Mutating a nanobody against a cyanobacterial type I secretion domain

The target was a type I secretion C-terminal target domain-containing protein from Cyanophyceae, possibly a single domain of it: ADIFRYNSLVDIGDTITDFEVGIDKIDLSELLSGINYSGSNPIDDSYVKFRSLGSDTIVQIDPDGIGSARALNFIRLQNVSAILMNNPDNFIF

The starting nanobody, numbered sequentially rather than by an antibody scheme, was: QVQLVESGGGLVQAGGSLRLSCAASGSISSSYTMGWYRQAPGKQREVVATSWSDGLTYYADSVKGRFTISRDNDKNTVDLQMNNLKPEDTADYYCRASRLSSRVGSYDYWGQGTQVTVSS

Predicted structure:
């Protein structure tokens, strides 16, 4: 089990080729703190979003949640289902 | 070991253009991301543009429509075409090559930087 940590938006553009859903975790706690997110569920609050790209998933960060700012394509997960990835258990918030 | 070598910086008048180039030497996995960052005096380093190995790109809002990142995976190069330059684009520009993966090993390399000065 591995933890992939991203500390701020300057780390945008990473590709993870072998993420194991249900085993590995993405740690976004420092990143979310740095954009002043203070809620308990970033997925429900629309700060973390998911898009399918072929067989891959893009994890998106929306720095203002539901606002008009566009979500940023932050991490690409190769061969990962967006449906399975859309689960807080895959993250450390 | 990877070394990143930037070129193309210099002095240019506002409204002008420059093309920055970055070449990676040494062994690099085909799954790495290359990007351009900049830091003006007294400011924090910020992302300008990134290019993923499969062509997905990101641009900061301040440069969107004016800057174009392009990548040649065969040559392990990434270029930044900067058009309609403004004095606020004045900064040291840095190339970055990175990948974060627990099973392949991670790497995060930065170049030495190239200075861009845009005069009014």
């Amino acid at each position: 089990a591995d933890i992939f940590r991203y500390n701020s938006l300057v780390d945008i553009g990473d590709t993870i080729t072998d993420f194991e859903v249900g085993i590995d975790k993405i740690d976004l706690s420092e990143l979310l703190s740095g954009i002043n997110y203070s809620g308990s569920n970033p997925i429900d609050d629309s700060y973390v979003k998911f898009r399918s790209l072929g067989s891959d998933t893009i994890v998106q960060i929306d720095p203002d949640g539901i606002g008009s700012a566009r979500a940023l394509n932050f991490i690409r997960l190769q061969n990962v289902s967006a449906i399975l990835m859309n689960n807080p258990d895959n993250f450390i918030f | 070991q990877v070394q990143l070598v930037e070129s193309g910086g210099g002095l240019v008048q506002a409204g002008g253009s420059l093309r920055l180039s970055c070449a990676a030497s040494g062994s690099i996995s085909s799954s790495y991301t290359m990007g351009w960052y900049r830091q003006a005096p007294g400011k924090q380093r910020e992302v300008v543009a990134t290019s993923w190995s499969d062509g997905l790109t990101y641009y900061a809002d301040s440069v969107k429509g004016r800057f174009t990142i392009s990548r040649d995976n065969d040559k392990n190069t990434v270029d930044l075409q900067m058009n309609n330059l403004k004095p606020e684009d004045t900064a040291d520009y840095y190339c970055r090559a990175s990948r974060l993966s627990s099973r392949v090993g991670s790497y995060d390399y930065w170049g030495q930087g190239t200075q861009v000065t845009v005069s009014s």

All structures and binding changes here were predicted by computer, and none was measured in the lab.

Y58F+R96G+L100F+S102A was computed to bind the target much more weakly than the starting design. Originally, binder Tyr58 in CDR2 lay against target Ile12 and Leu72. In CDR3, Arg96 paired with target Asp11 and hydrogen-bonded to the Val10 backbone, Leu100 contacted target Asp14, and Ser102 grazed target Phe4. The mutant could not be placed reliably. Glycine cannot supply the arginine's polar contacts, a plausible cost, although no mutation was tested separately. The starting design remained the current lead.

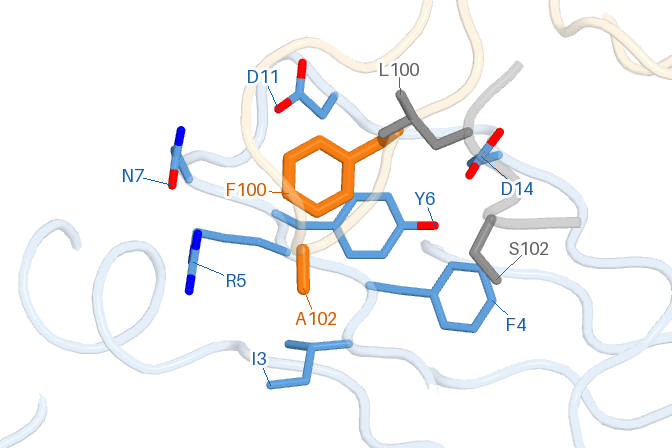
L100F and S102A overlaid on the earlier pose near target Phe4, Tyr6 and Asp14, with old side chains gray, new ones orange and target residues blue. Here and below, any dashes link polar atoms that lie close in one sampled model; the text goes by what most predictions agree on, which may be fewer bonds.

Introducing S53D+S98N+L100V+S101L raised the predicted affinity. Binder Ser53 in CDR2 and Ser98 in CDR3 had lacked stable partners. Now Asp53 formed a salt bridge with target Arg76, replacing the one from binder Asp54, and Asn98 hydrogen-bonded to the target's Ile12 backbone. Binder Leu101 packed against target Phe4 and Ile16, where serine had only skimmed Phe4, and its backbone paired with target Thr15 and Thr17. Val100 gave up the leucine's hold on target Asp14, while binder Arg99 gained a salt bridge to target Asp11. The added hydrophobic packing and backbone pairing may have outweighed the losses, but credit could not be divided. All four mutations were carried into the current lead.

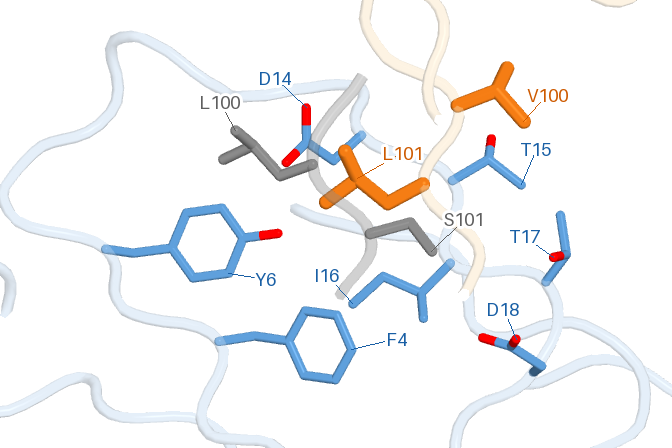
S101L and L100V beside target Phe4 and the stretch from Asp14 to Asp18.

As far as predicted binding went, S31K+T33V+L56E+N98L was strongly detrimental. In the current lead, binder Ser31 in CDR1 had no lasting contact, Thr33 rested on target Gly13, Leu56 brushed target Asn73, and Asn98 bonded to the target's Ile12 backbone. No dependable pose emerged for the mutant. Valine and leucine removed polar groups beside a target loop with exposed backbone, which may have contributed. The set was dropped.

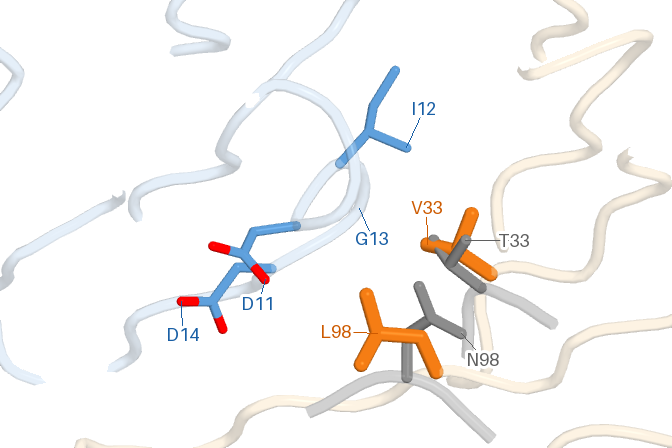
N98L and T33V near target Asp11, Ile12, Gly13 and Asp14.

For D54I, the computed effect on binding was highly favorable. Binder Asp54, no longer paired with target Arg76, had made only glancing contact with target Asn73. Isoleucine instead packed against Leu53 on a target strand. Elsewhere, binder Tyr32 settled against target Thr15, and binder Ser102 hydrogen-bonded to target Thr17. The likely explanation was that an unpaired charge, costly to strip of water, had given way to a side chain suited to its hydrophobic neighbor. This mutant became the current lead.

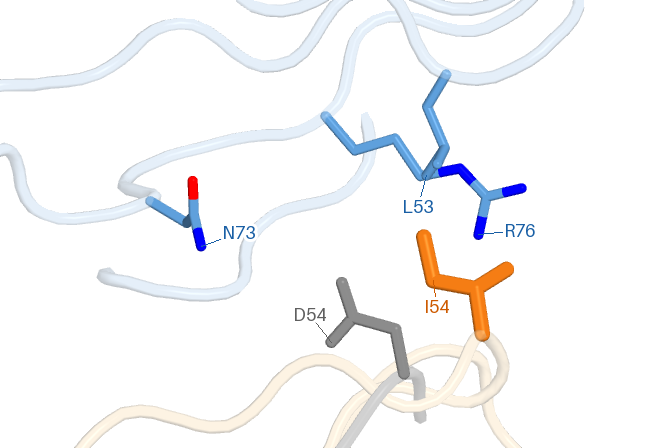
D54I with target Leu53, Asn73 and Arg76.

Given I54V+L56N+R96S+R103L, the binder was expected to bind far worse. Binder Ile54 and Leu56 had packed against target Leu53 and Asn73, and Arg96 had held target Val10 and Asp11. Arg103 in CDR3 had formed salt bridges across an acidic cluster of target Asp2, Asp18, Glu20 and Asp24. The mutant's placement was uncertain. Removing both positive charges from an acidic face seemed the likeliest cause, though the CDR2 mutations could also have mattered. None was kept.

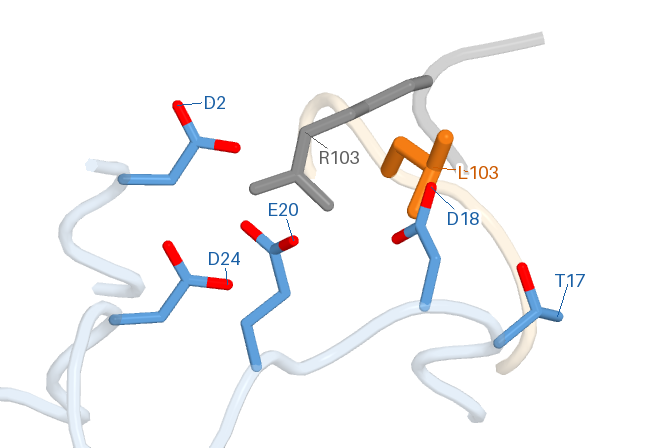
R103L overlaid on the earlier pose, with target Asp2, Asp18, Glu20 and Asp24.

R96Y alone was computed to give much weaker binding, and no trustworthy complex was obtained. Binder Arg96 had combined a salt bridge to target Asp11 with a hydrogen bond to the Val10 backbone. Tyrosine can donate a hydrogen bond, but it is uncharged and its ring is rigid, so it probably could not serve both partners. Arg96 stayed.

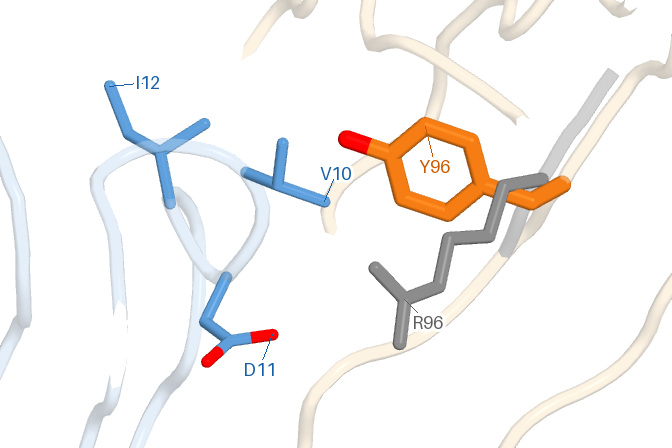
R96Y next to target Val10, Asp11 and Ile12.

Introducing Y32T+D53L+I54G+L56F lowered the modelled affinity. Binder Thr32 lost the tyrosine's contact with target Thr15, and Gly54 lost the isoleucine's contact with target Leu53. The leucine at binder position 53 reached target Leu53 and Arg76, but at the price of the salt bridge. Binder Phe56 retained target Asn73 and added Arg51, while binder Ser102 released target Thr17. The new packing apparently did not repay these losses, and the current lead was unchanged.

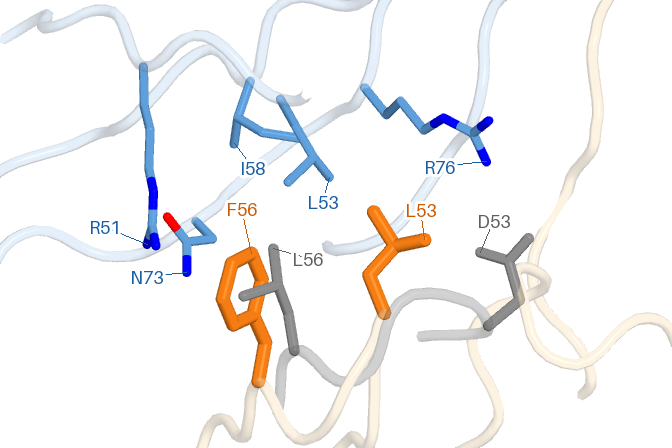
L56F and D53L among target Arg51, Leu53, Ile58, Asn73 and Arg76.

In terms of predicted binding, T50I+L56F+R99L+L101F was detrimental. Binder Ile50 in CDR2 packed on target Ile12 and Gly13, where threonine had only grazed Ile12, and Phe56 moved from target Asn73 to Arg51, Leu53 and Ile58. In CDR3, Leu99 lost the arginine's salt bridges to target Asp11 and Asp14, Phe101 left target Phe4 and Ile16 for Thr17, and both lost their backbone pairing. The binder shifted, gaining CDR1 hydrogen bonds to target Thr15 and Gln78 but separating framework Tyr37 from target Val10. Extra hydrophobic contact seemed a poor trade for the CDR3 arrangement, and the mutant was set aside.

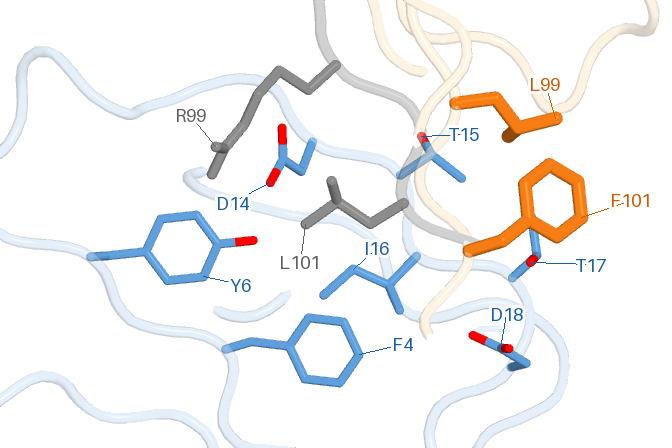
L101F and R99L near target Phe4, Tyr6 and Asp14 through Asp18.

For L56A+N98D+R99P+S102V, the computed effect on binding was very unfavorable. The mutations replaced binder residues that had contacted target Asn73 (Leu56), Ile12 (Asn98), Asp11, Asp14 and Thr15 (Arg99), and Thr17 (Ser102), and the resulting pose was unreliable. Proline lacks a backbone NH, valine lacks a hydroxyl, and the new aspartate put negative charge near an acidic loop. Any of these could have been responsible, and none was adopted.

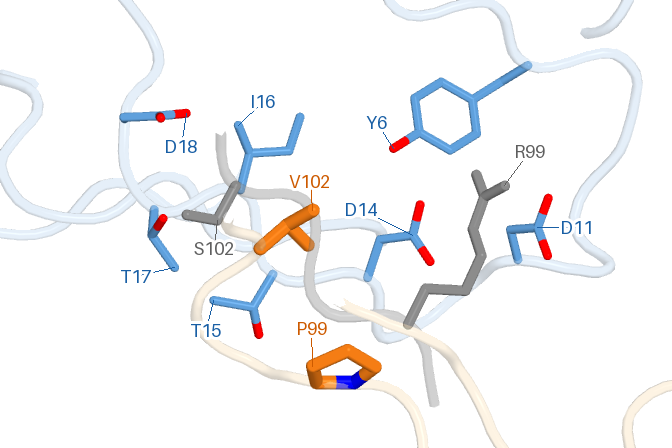
R99P and S102V overlaid on the earlier pose, with target Asp11, Asp14, Thr15 and Thr17.

With T33Y, the binder was predicted to bind far worse. Binder Thr33 had sat against target Gly13 and hydrogen-bonded to its backbone, whereas the mutant found no convincing position. A glycine lets a partner approach the main chain closely, so the much larger tyrosine probably did not fit, and its hydroxyl would lie too far out to copy the bond. Threonine was retained.

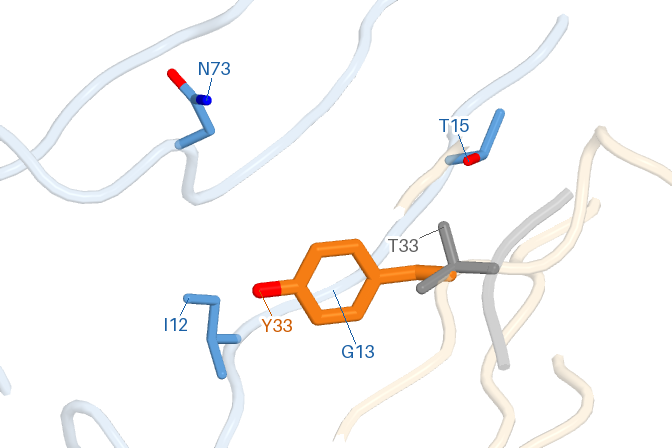
T33Y with target Ile12, Gly13, Thr15 and Asn73.

The computation for L101V gave weaker binding. Like leucine, binder Val101 packed against target Phe4 and Ile16 and paired its backbone with Thr15 and Thr17, and it also touched Asp14. The local contacts therefore did not explain the drop. Nearby, binder Arg96, Asn98 and Ser102 lost hydrogen bonds to target Val10, Ile12 and Thr17, although Arg99 gained bonds to the same Asp11 and Ile12 loop. The shorter side chain may have seated CDR3 less well. Leu101 stayed.

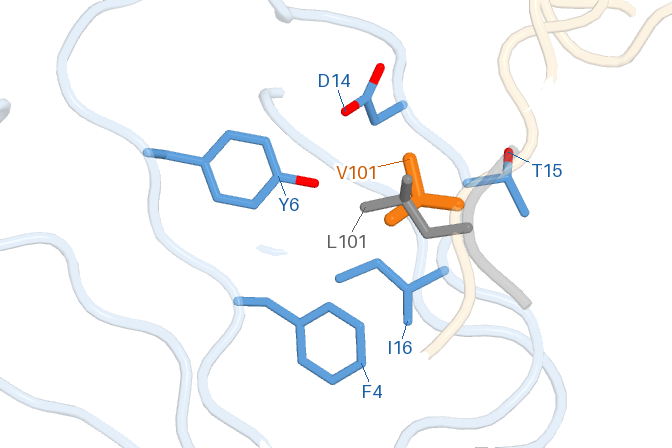
L101V against target Phe4, Tyr6, Asp14 and Ile16.

Introducing R96K sharply lowered the predicted affinity and left the binder without a credible pose. Lysine preserved the charge that binder Arg96 had offered target Asp11, but not the flat guanidinium group, which can donate hydrogen bonds in several directions. Together with the tyrosine result, this suggested that reaching both Asp11 and the Val10 backbone required arginine's geometry as well as its charge. The mutation was discarded.

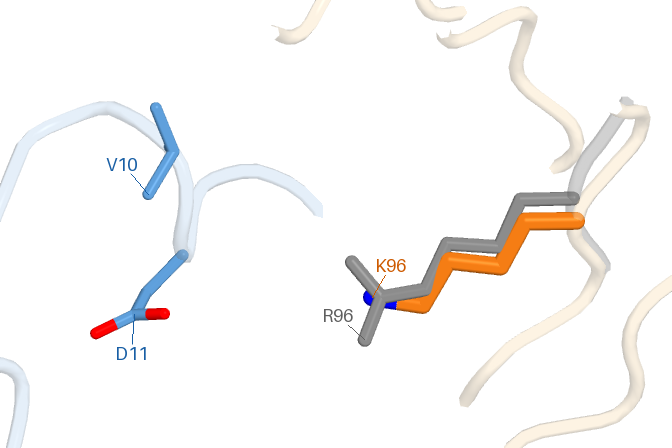
R96K beside target Val10 and Asp11.

As far as modelled binding went, R99K was severely detrimental. Binder Arg99 had lain against target Asp11 and Asp14, forming salt bridges with both, while its backbone paired with Thr15. The mutant could not be positioned with any certainty. Lysine should still permit the backbone pairing, so the likelier deficit was that its compact amino group could not span the two aspartates. The current lead kept Arg99.

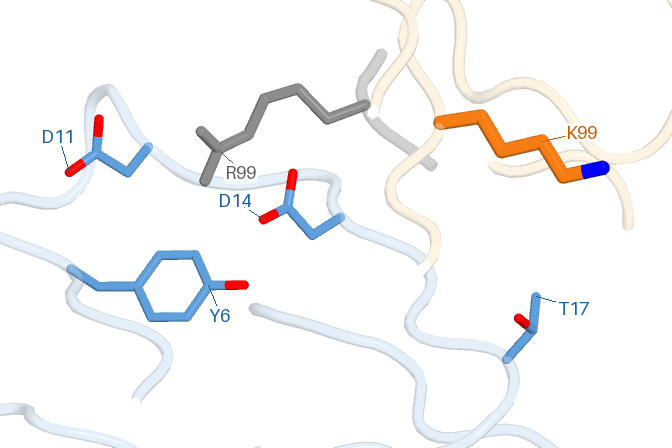
R99K with target Tyr6, Asp11, Asp14 and Thr17.

For W52F+I54Y+L56Q+L101W, the predicted effect on binding was strongly unfavorable. Binder Trp52 in CDR2 had covered target Gly13, Ile58, Asn73, Phe74 and Ile75. The smaller Phe52 reached only Ile12, Gly13 and Asn73. Binder Tyr54 still packed on target Leu53, both it and Gln56 hydrogen-bonded to target Asn73, and Trp101 preserved the leucine's contacts. However, the pose moved, and binder Tyr32 and Thr33 lost their respective contact with target Thr15 and hydrogen bond to Gly13. Losing the broad indole surface may have mattered most, though it was not isolated. The set was not carried forward.

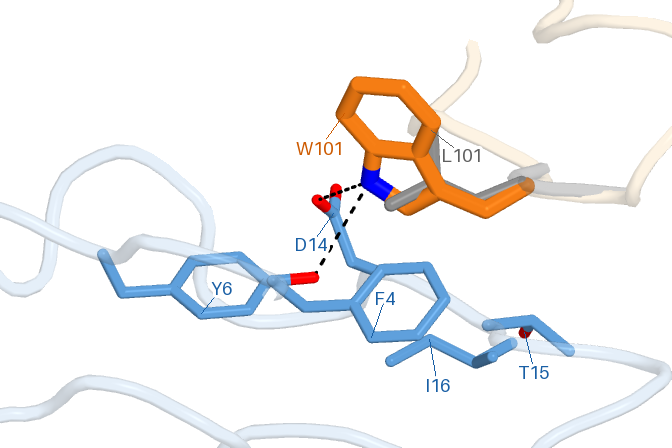
L101W near target Phe4, Tyr6, Asp14 and Ile16.

Given I54N, the binder was expected to bind worse. Binder Asn54 scarcely reached target Leu53, where isoleucine had packed. The contacts of binder Tyr32 with target Thr15 and Ser102 with Thr17, which had arrived with D54I, disappeared, although binder Ser31 gained a backbone hydrogen bond to Thr15. Because asparagine is neutral, this implied that isoleucine's advantage over aspartate involved hydrophobic contact and not merely the removal of charge. Ile54 was kept.

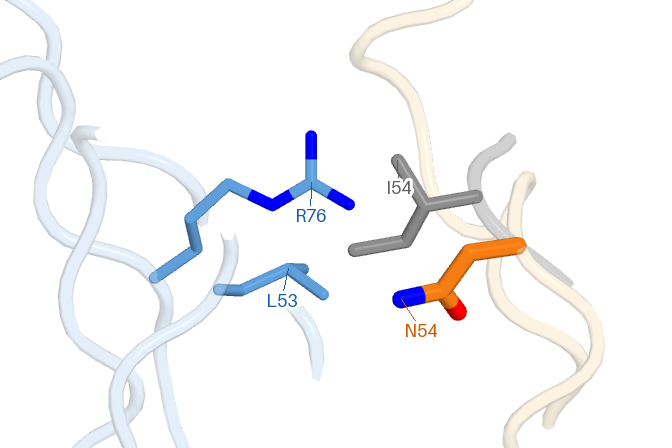
I54N with target Leu53 and Arg76.

T33H+I54Y+S102R+R103Y was computed to bind much more weakly, with no reliable pose. Larger side chains replaced binder Thr33 and Ser102, which had hydrogen-bonded to target Gly13 and Thr17, and Ile54, which had packed on target Leu53. Binder Tyr103 offered no charge to the acidic cluster around target Asp18. An arginine one position earlier did not rescue the mutant, though crowding at position 33 might have been damaging by itself. The current lead stood.

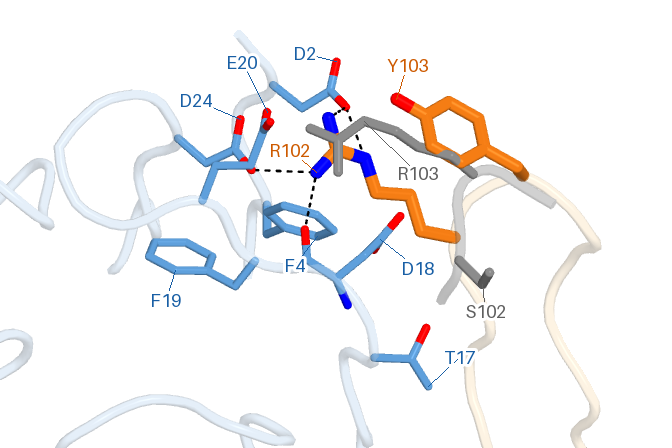
S102R and R103Y near target Asp2, Thr17, Asp18, Glu20 and Asp24.

Introducing L56Y+R99K+S102D+R103A greatly reduced the predicted affinity, and the binder's placement was unresolved. The set included R99K, already very damaging alone in the predictions. It also removed binder Arg103 from the acidic cluster and replaced Ser102, the partner of target Thr17, with a negative charge nearby, which could have added repulsion. Nothing could be concluded about binder Tyr56, which replaced the leucine against target Asn73. The mutant was dropped.

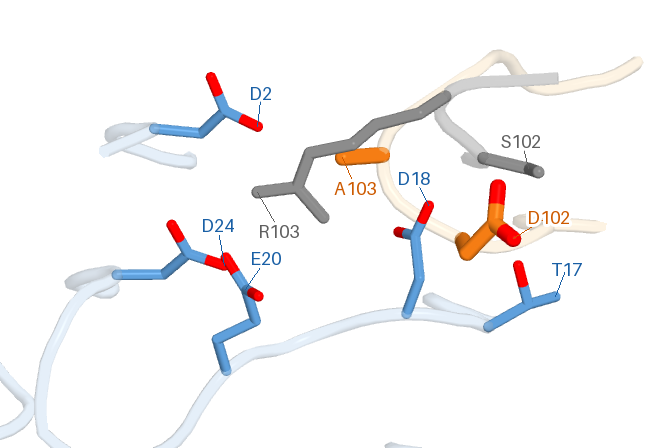
R103A and S102D overlaid on the earlier pose, with target Asp2, Thr17, Asp18, Glu20 and Asp24.

For predicted binding, Y32T+D53W+Y58M+N98L was highly detrimental. Binder Tyr32 had rested on target Thr15, and Tyr58 on target Ile12 and Leu72. Binder Asp53 had paired with target Arg76, and Asn98 with the target's Ile12 backbone. The mutant yielded no dependable complex. Losing both aromatic contacts and both polar pairings probably added up, but their shares were unknown. None of these mutations was retained.

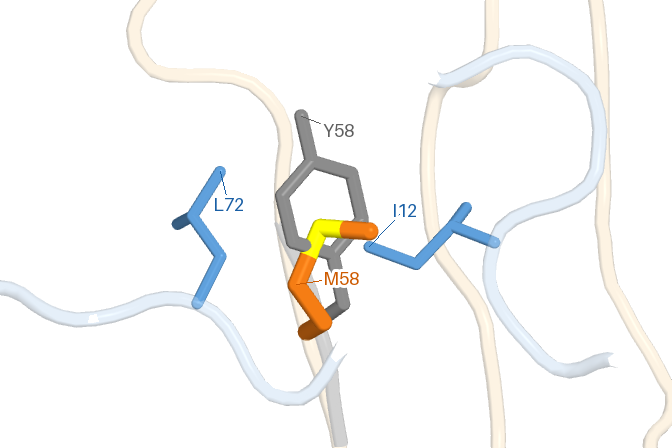
Y58M overlaid on the earlier pose, with target Ile12 and Leu72.

The best design overall was the starting nanobody with S53D+D54I+S98N+L100V+S101L. Its interface was modelled with confidence, and it was predicted to bind far better than the start.

Its sequence was: QVQLVESGGGLVQAGGSLRLSCAASGSISSSYTMGWYRQAPGKQREVVATSWDIGLTYYADSVKGRFTISRDNDKNTVDLQMNNLKPEDTADYYCRANRVLSRVGSYDYWGQGTQVTVSS

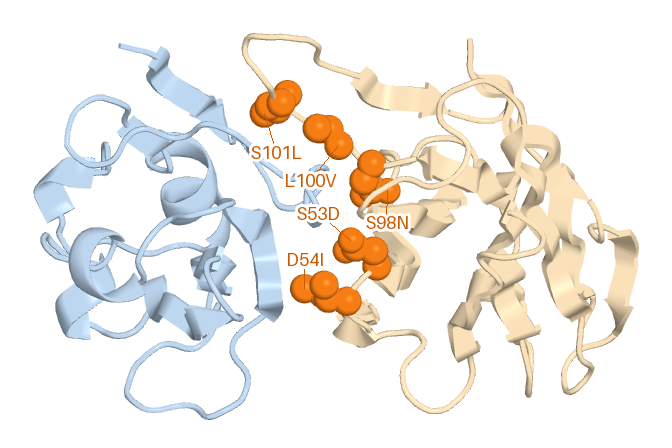
The final complex, with the target pale blue, the binder pale orange and side chains that differ from the start as orange spheres.

The predictions favored a binder that met the target's acidic loops with arginines in CDR3. Binder Arg96 served target Val10 and Asp11, Arg99 spanned Asp11 and Asp14, and even lysine was a poor substitute at either position. Binder Arg103 faced target Asp2, Asp18, Glu20 and Asp24, although it was only replaced alongside other mutations. The same loop paired its backbone with target Thr15 and Thr17, supported by the polar side chains of binder Asn98 and Ser102.

Hydrophobic residues were favored at particular spots: leucine over valine at binder position 101, against target Phe4 and Ile16, and isoleucine over aspartate or asparagine at position 54, against target Leu53. Binder position 33 suited a small hydrogen-bonding residue beside target Gly13. With less direct evidence, the models also supported binder Trp52 across the target strands, Tyr58 on target Ile12 and Leu72, and Asp53 opposite target Arg76. They argued against replacing the interface arginines, adding bulk at position 33, making position 54 small and polar, or trading salt bridges and backbone pairing for extra hydrophobic contact.